# Nanobody contacts on a DUF1330 protein

The target is a DUF1330 domain-containing protein from a Flavobacteriales bacterium. Its site combines a charged helical surface with neighboring strands and loops bearing hydrophobic side chains. All structures and binding effects here come from computation, not measurement.

Target sequence: MKAFGIFDVLSIHDEEGMARYREQVVPVVERFGGRYVAVGGPLEPVEGAERPTFPVIIEFPDMDCARAWYGSAEYAELKDLRHRSAHTQAYFLQAII

Starting nanobody: QVQLVESGGGLVQPGGSLRLSCAASGFKFRFKAASWVRQAPGEGFEWVSSIWGGLVFNDGDSAKGRFTTSRDDAKNTLYLQMSNLQPEDTGVYYCATQGPRRKGPPEISWGQGTQVTVSS

Modelled complex:
Amino acid sequence: MKAFGIFDVLSIHDEEGMARYREQVVPVVERFGGRYVAVGGPLEPVEGAERPTFPVIIEFPDMDCARAWYGSAEYAELKDLRHRSAHTQAYFLQAII
Amino acid sequence: QVQLVESGGGLVQPGGSLRLSCAASGFKFRFKAASWVRQAPGEGFEWVSSIWGGLVFNDGDSAKGRFTTSRDDAKNTLYLQMSNLQPEDTGVYYCATQGPRRKGPPEISWGQGTQVTVSS
Repeated sequence: MKAFGIFDVLSIHDEEGMARYREQVVPVVERFGGRYVAVGGPLEPVEGAERPTFPVIIEFPDMDCARAWYGSAEYAELKDLRHRSAHTQAYFLQAII
Repeated sequence: QVQLVESGGGLVQPGGSLRLSCAASGFKFRFKAASWVRQAPGEGFEWVSSIWGGLVFNDGDSAKGRFTTSRDDAKNTLYLQMSNLQPEDTGVYYCATQGPRRKGPPEISWGQGTQVTVSS
């Protein structure tokens, strides 16, 4: 069953760091079977007072692939670069199909 | 100050081609997500494409295979190459950027738009 990585980029304090992250991260995600399906929008709020700031959604073949990517040696340096460059929130979401 | 200036629109016959440009100042496209968006007469905004890092996301339905989005970081310019234009492609085309900033909510910047008219 598919899994989603749900990220929200709340703020960026090192734009060059985030640019390097974005330029390098896609092949790493793809190596673990991931595919970017949304980056920031378009975002149309429809109800509620709270909304994401800059959502990013990555689809994985299953939860194991998502966990393997996030915990991989290949992602570790990029994860650290993202943490140093931006404030983000993230979770994995299990699809029902 | 952040500015986005679209150009390259005009009147074209069905089947024709246009290349739209969006020159940016006050920021670098490399640091932001950037999009092309259009508005047909009497309709809402329709997303056309986005570019983020090394990824380009194109509208799959109405424009698939006819439009190519690219970015020239040296010129700080976003492009939309349109081919095989049809009357339903008529509208005002905008470039827009979006991204988190150091403080506050995400900043969205829009250009003034450039008119594309496809008519015989």

Numbering is sequential along each chain, without an antibody scheme. Mutations are always in the nanobody, and the residues it contacts are the target's. Each variant is built on and compared with the current lead, initially the starting nanobody.

## The helix and the three CDRs

R30N and R102Q neutralize two arginines. Arg30 in CDR1 forms salt bridges with Glu16 and Glu23, while Arg102 in CDR3 hydrogen-bonds to the His13 backbone. When the pair is modeled, the complex is destabilized. No reliable binding geometry emerges, and lost attraction to the acidic helix is only one possible cause.

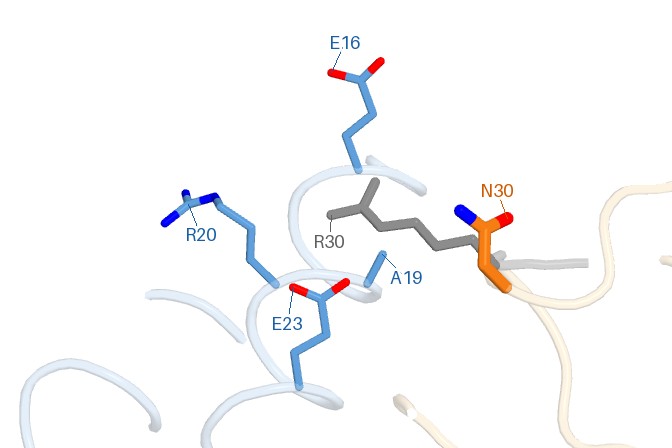
R30N near Glu16 and Glu23, with the old side chain gray, the new one orange and target residues blue. Each close-up shows one of several predicted models, with close polar atoms joined by dashes; the text follows the consensus of the predictions, so the two can differ.

F31L, F57I and Q98H touch every CDR. Phe31 rests on Glu15 and Ala19, Phe57 on Tyr36 and Val39, and Gln98 hydrogen-bonds to the Gly40 backbone. Predicted affinity declines from the current lead. The placement is uncertain, and no single mutation can be blamed.

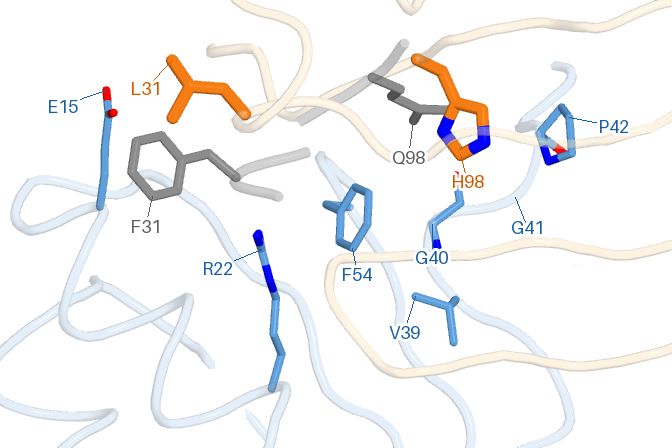
Q98H and F31L with the target's Glu15, Arg22, Gly40 and Phe54.

G53F and G99P replace glycines in CDR2 and CDR3 that graze Arg22 and Phe54, respectively. Honestly, this mutant looks like a large step backward in the prediction. It finds no settled position, perhaps because these loops need glycine's small size or backbone freedom.

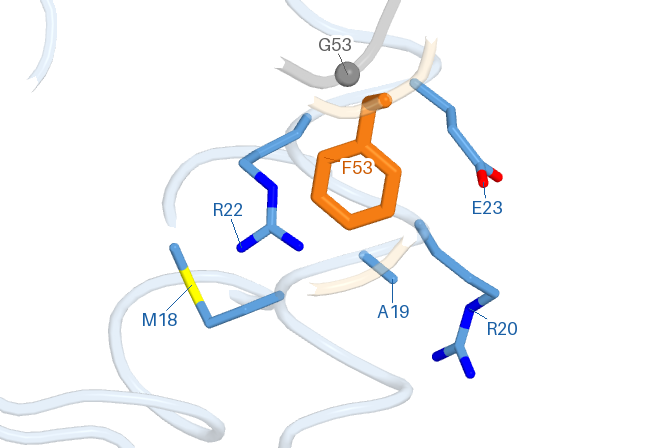
G53F laid onto the earlier design's pose, near Ala19, Arg22 and Glu23.

## CDR3 along the strands

R102H and P106T alter CDR3, where Arg102 contacts His13 and Pro106 leans on Thr53. Here the pair keeps predicted binding about steady. His102 only brushes Leu10 and Ser11, while Thr106 hydrogen-bonds to the Thr53 backbone, so loss and gain may cancel. The current lead stays.

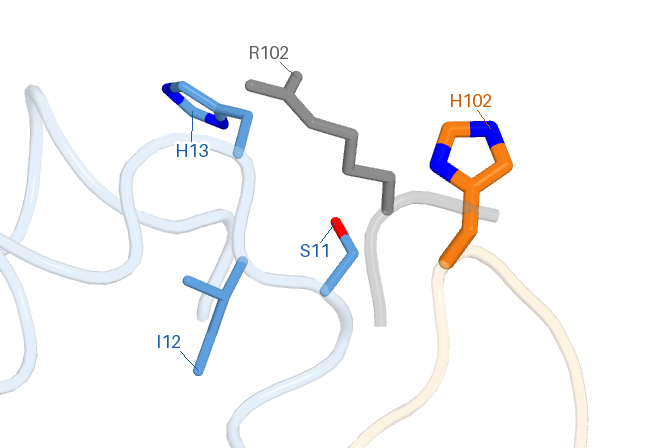
R102H beside Ser11, Ile12 and His13.

G54S changes a CDR2 glycine that skims Arg22, and P100V replaces a proline nestled against Val9, Ile12 and Phe54. With both modeled, the complex is stabilized, and this variant becomes the current lead. Val100 keeps the same hydrophobic partners and the new serine meets Glu23, although Arg102 and Pro106 lose their hold on His13 and Thr53. Added helix contact or a better-seated CDR3 could explain the gain.

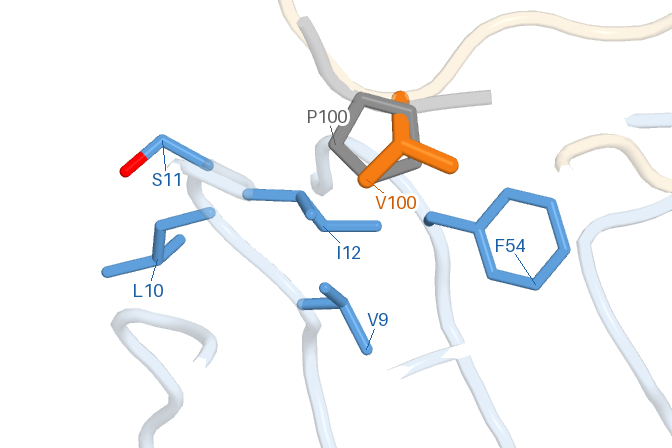
P100V among the target's Val9, Ile12 and Phe54.

## Around the central hydrophobic patch

G53D, Q98L and G104P come together. Gly53 lies near Arg22 and Glu23, Gln98 bonds to the Gly40 backbone, and Gly104 grazes Arg51. Predicted affinity falls far below the current lead, with no dependable pose. Leucine cannot make glutamine's side-chain hydrogen bond, and aspartate near Glu23 may be repelled.

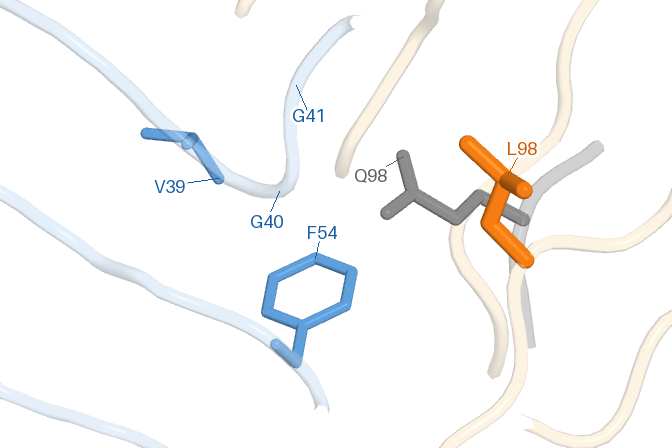
Q98L beside the target's Gly40, Gly41 and Phe54.

F31I, V100G and K103R change Phe31 on the helix, Val100 on the hydrophobic patch, and Lys103, which has no steady partner. This mutant looks like a major setback in the model. Its position is unresolved, but removing the valine plausibly leaves a gap against Val9, Ile12 and Phe54.

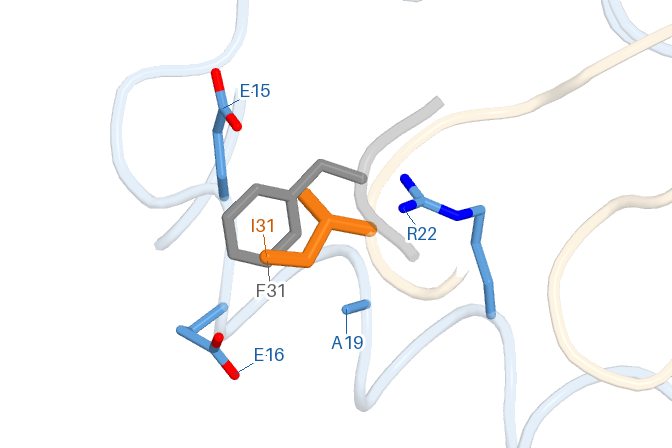
F31I near Glu15, Glu16, Ala19 and Arg22.

R30T and F57D remove Arg30's salt bridges and the ring that covers Tyr36 and Val39. Here the mutations sharply lower predicted binding, leaving no trustworthy arrangement. A carboxylate is probably a poor match for that hydrophobic surface, though the threonine's share is unknown.

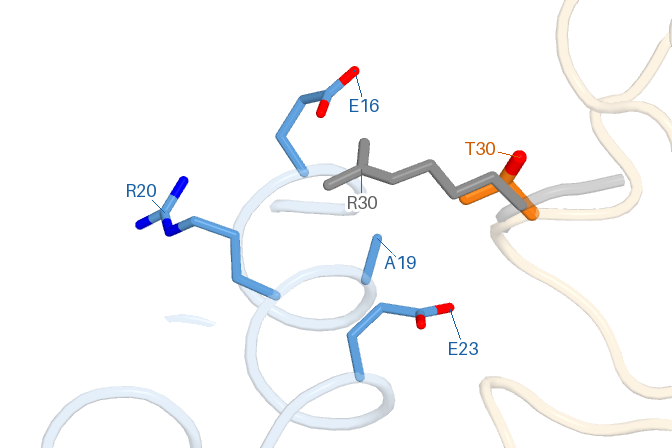
R30T near Glu16, Ala19 and Glu23.

F31Y, W52D, G104L and P105Y span all three loops. Phe31 lies on the helix, Trp52 reaches Arg22, Tyr36, Val39 and Phe54, and Gly104 and Pro105 skim Arg51. When the set is modeled, the complex is greatly destabilized. The nanobody cannot be placed with confidence, and trading the broad tryptophan ring for a small charge is the likeliest cause.

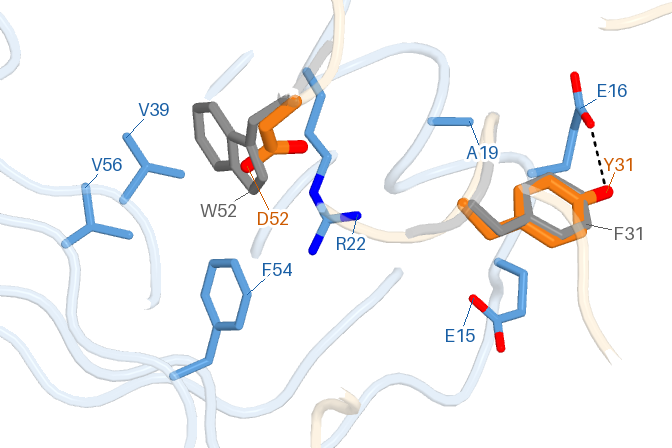
F31Y and W52D with the target's Glu15, Arg22, Val39 and Phe54.

## The CDR3 tip and the CDR1 face

R102K and K103G change Arg102, now only grazing Thr53, and the unpartnered Lys103. Predicted affinity improves, and the variant becomes the current lead. Lys102 rests on Ser11, Gly103 brushes Leu10, Gln98 shifts its hydrogen bond to the Gly41 backbone, and Pro106 regains Thr53. Ala33 and Trp52 loosen from the target's Phe54. A more flexible tip may let CDR3 settle differently.

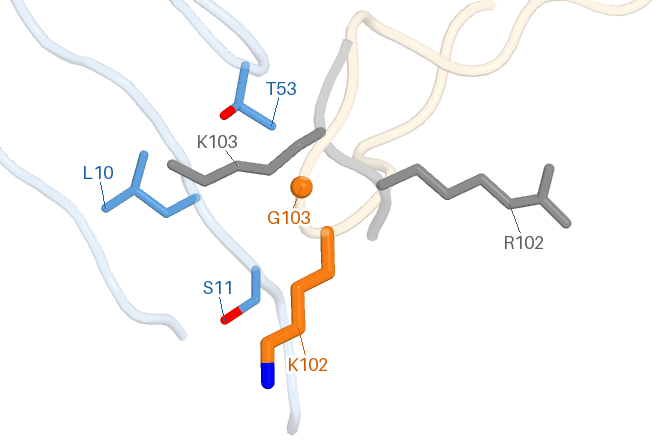
R102K and K103G near Leu10, Ser11 and Thr53.

R30S, F31H, A33L and F57M follow. Arg30 bridges Glu16 and Glu23, Phe31 covers Glu15, Glu16 and Ala19, Ala33 hardly reaches Phe54, and Phe57 touches Val39. Honestly, the modeled mutant looks like an improvement, and it is carried forward. Ser30 gives up the salt bridges but, like His31, keeps a backbone hydrogen bond to Arg22. His31 also hydrogen-bonds to Glu16, Leu33 fills in against Val39 and Phe54, and Met57 retains Val39. Arg30's charge is thus dispensable in this combination, perhaps offset by the new polar and hydrophobic contacts.

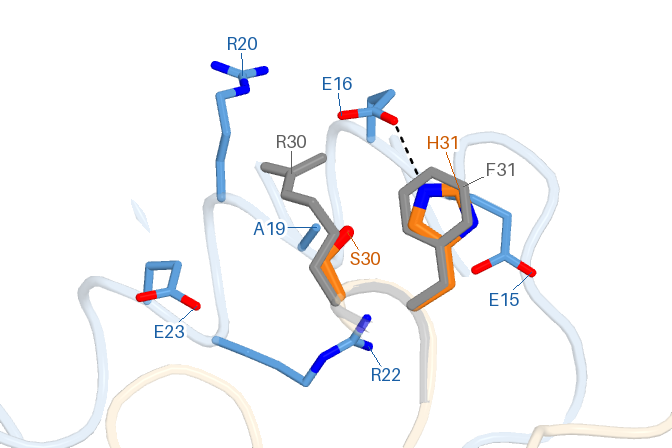
F31H and R30S facing Glu15, Glu16, Arg22 and Glu23.

## The Thr53 loop and the CDR2 turn

F29L changes a residue with no steady target contact, and P106S replaces a proline lying against Leu43, Thr53 and Phe54. Here the pair raises predicted binding and becomes the current lead. Leu29 stays out of contact, while Ser106 hydrogen-bonds to the Thr53 backbone, including through the backbone NH that proline lacks. Gln98 gains contact with Phe54, and Ile108 with Pro42. The serine may help, but threonine here brought no net gain alongside R102H, so context probably matters.

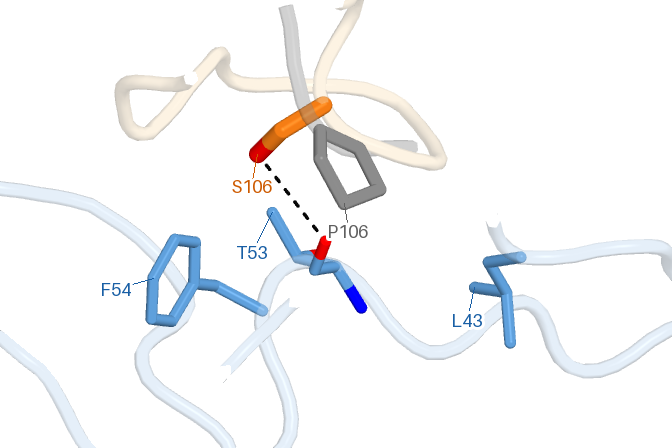
P106S beside the target's Leu43, Thr53 and Phe54.

G53L and S106R enlarge Gly53, next to Arg22 and Glu23, and Ser106, bonded to Thr53. When they are modeled, the complex is strongly destabilized. No clear pose remains, and crowding at either position is plausible.

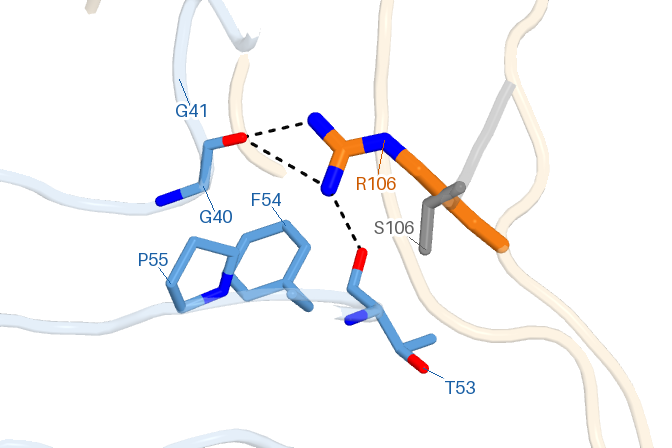
S106R near the target's Gly40, Thr53 and Phe54.

G53H, S54I, M57H and R101V mostly alter CDR2. Gly53 skirts the helix, Ser54 hydrogen-bonds to the Arg22 and Glu23 backbones, Met57 touches Val39, and Arg101 grazes Leu10 and Thr53. Predicted affinity drops far below the current lead. None of the new CDR2 residues holds a steady contact, and Val101 remains peripheral. His31 loses Arg22, Leu55 loses Tyr36 and Gln98 loses its close fit to Gly41, suggesting that the bulkier turn dislodges the nanobody.

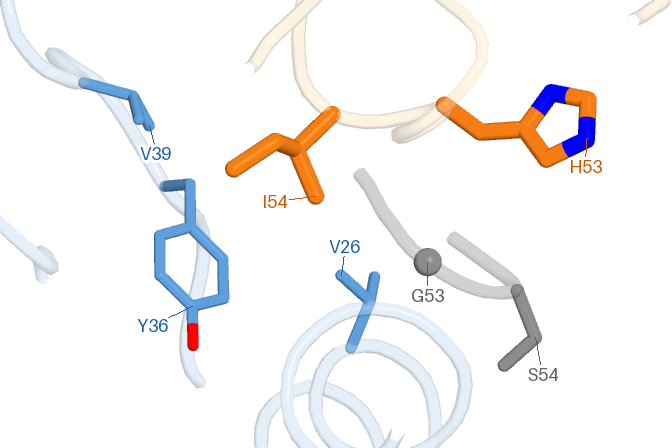
S54I and G53H near Val26, Tyr36 and Val39, with the old binder laid onto the new pose.

## The hydrophobic patch and its rim

L33I and L55H change Leu33, against Val39, Gly40 and Phe54, and Leu55, against Val26 and Tyr36. In the prediction, this mutant looks like a big step backward. Ile33 loses Gly40 and His55 loses Tyr36. Trp52 gains Val25 and Val26, while the nanobody's Ser54 loses its backbone bond to Arg22. Leucine's shape may seat these loops better, though the two effects are not separated.

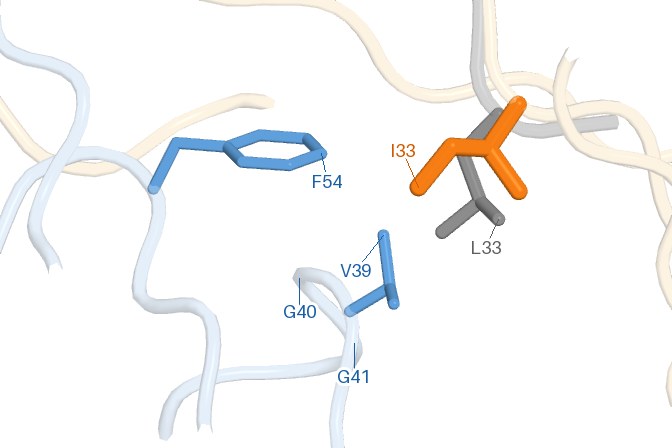
L33I against the target's Val39, Gly40 and Phe54.

V56I, R101S and P105T change the nanobody's Val56, which lacks a steady partner, Arg101, which skims Leu10 and Thr53, and Pro105, which rests on Arg51. Here the set raises predicted binding and is kept. Ile56 stays out of contact and Thr105 grazes Thr53, but Ser101 forms a backbone-to-backbone hydrogen bond with Ile12. Lys102 moves from Ser11 to His13, and Ser106 trades its Thr53 hydrogen bonds for simple contact. CDR3 may fit the strand edge better this way.

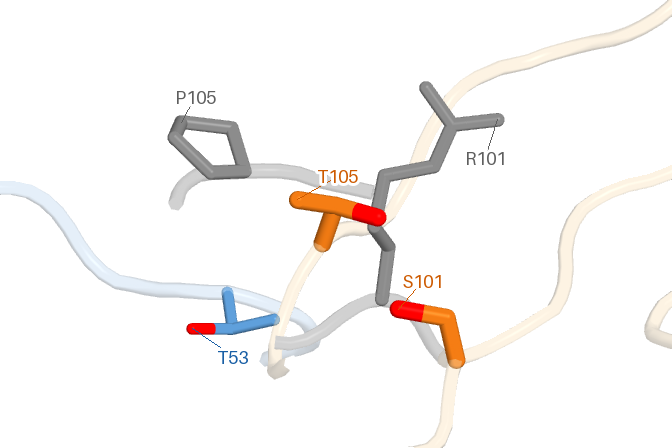
P105T and R101S with the target's Thr53, the old binder laid onto the new pose.

## The whole interface

That variant is the best overall, with a confidently modeled interface and far better predicted binding than the start. It carries F29L, R30S, F31H, A33L, G54S, V56I, F57M, P100V, R101S, R102K, K103G, P105T and P106S.

Final nanobody: QVQLVESGGGLVQPGGSLRLSCAASGFKLSHKLASWVRQAPGEGFEWVSSIWGSLIMNDGDSAKGRFTTSRDDAKNTLYLQMSNLQPEDTGVYYCATQGVSKGGTSEISWGQGTQVTVSS

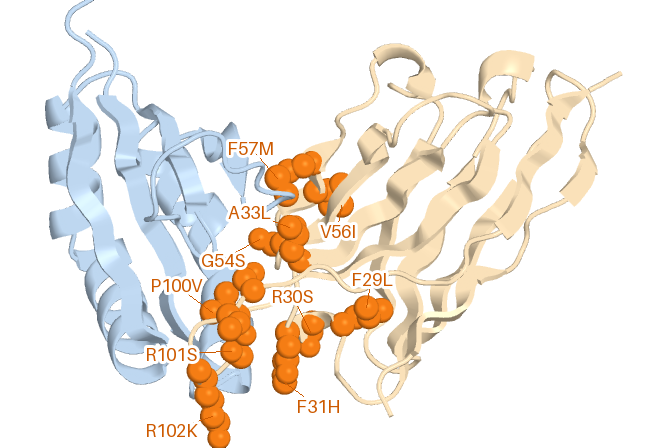
The final complex, with the target pale blue, the binder pale orange and side chains that differ from the start as orange spheres.

The predictions favor hydrophobic cover for the target's Val26, Tyr36, Val39 and Phe54, supplied by Leu33, Trp52, Leu55 and Met57, with a compact Val100 against Val9 and Ile12. On the helix they favor polar partners: His31 at Glu16, a small serine at nanobody position 54, and backbone bonds to Arg22. Lys28 and framework Arg71 form salt bridges with Glu16 and Glu23, though the nanobody's Asp73 sits close to Glu23's like charge. In CDR3, they favor glutamine at 98 for the Gly41 backbone and small residues at 101 and 106, beside Ile12 and Thr53.

They disfavor replacing the nanobody's Gly53, putting aspartate at 52 or 57, stripping the side chain from 100, and adding a long charged one at 106. Each of these was tried only alongside other mutations, so the warnings remain inferences.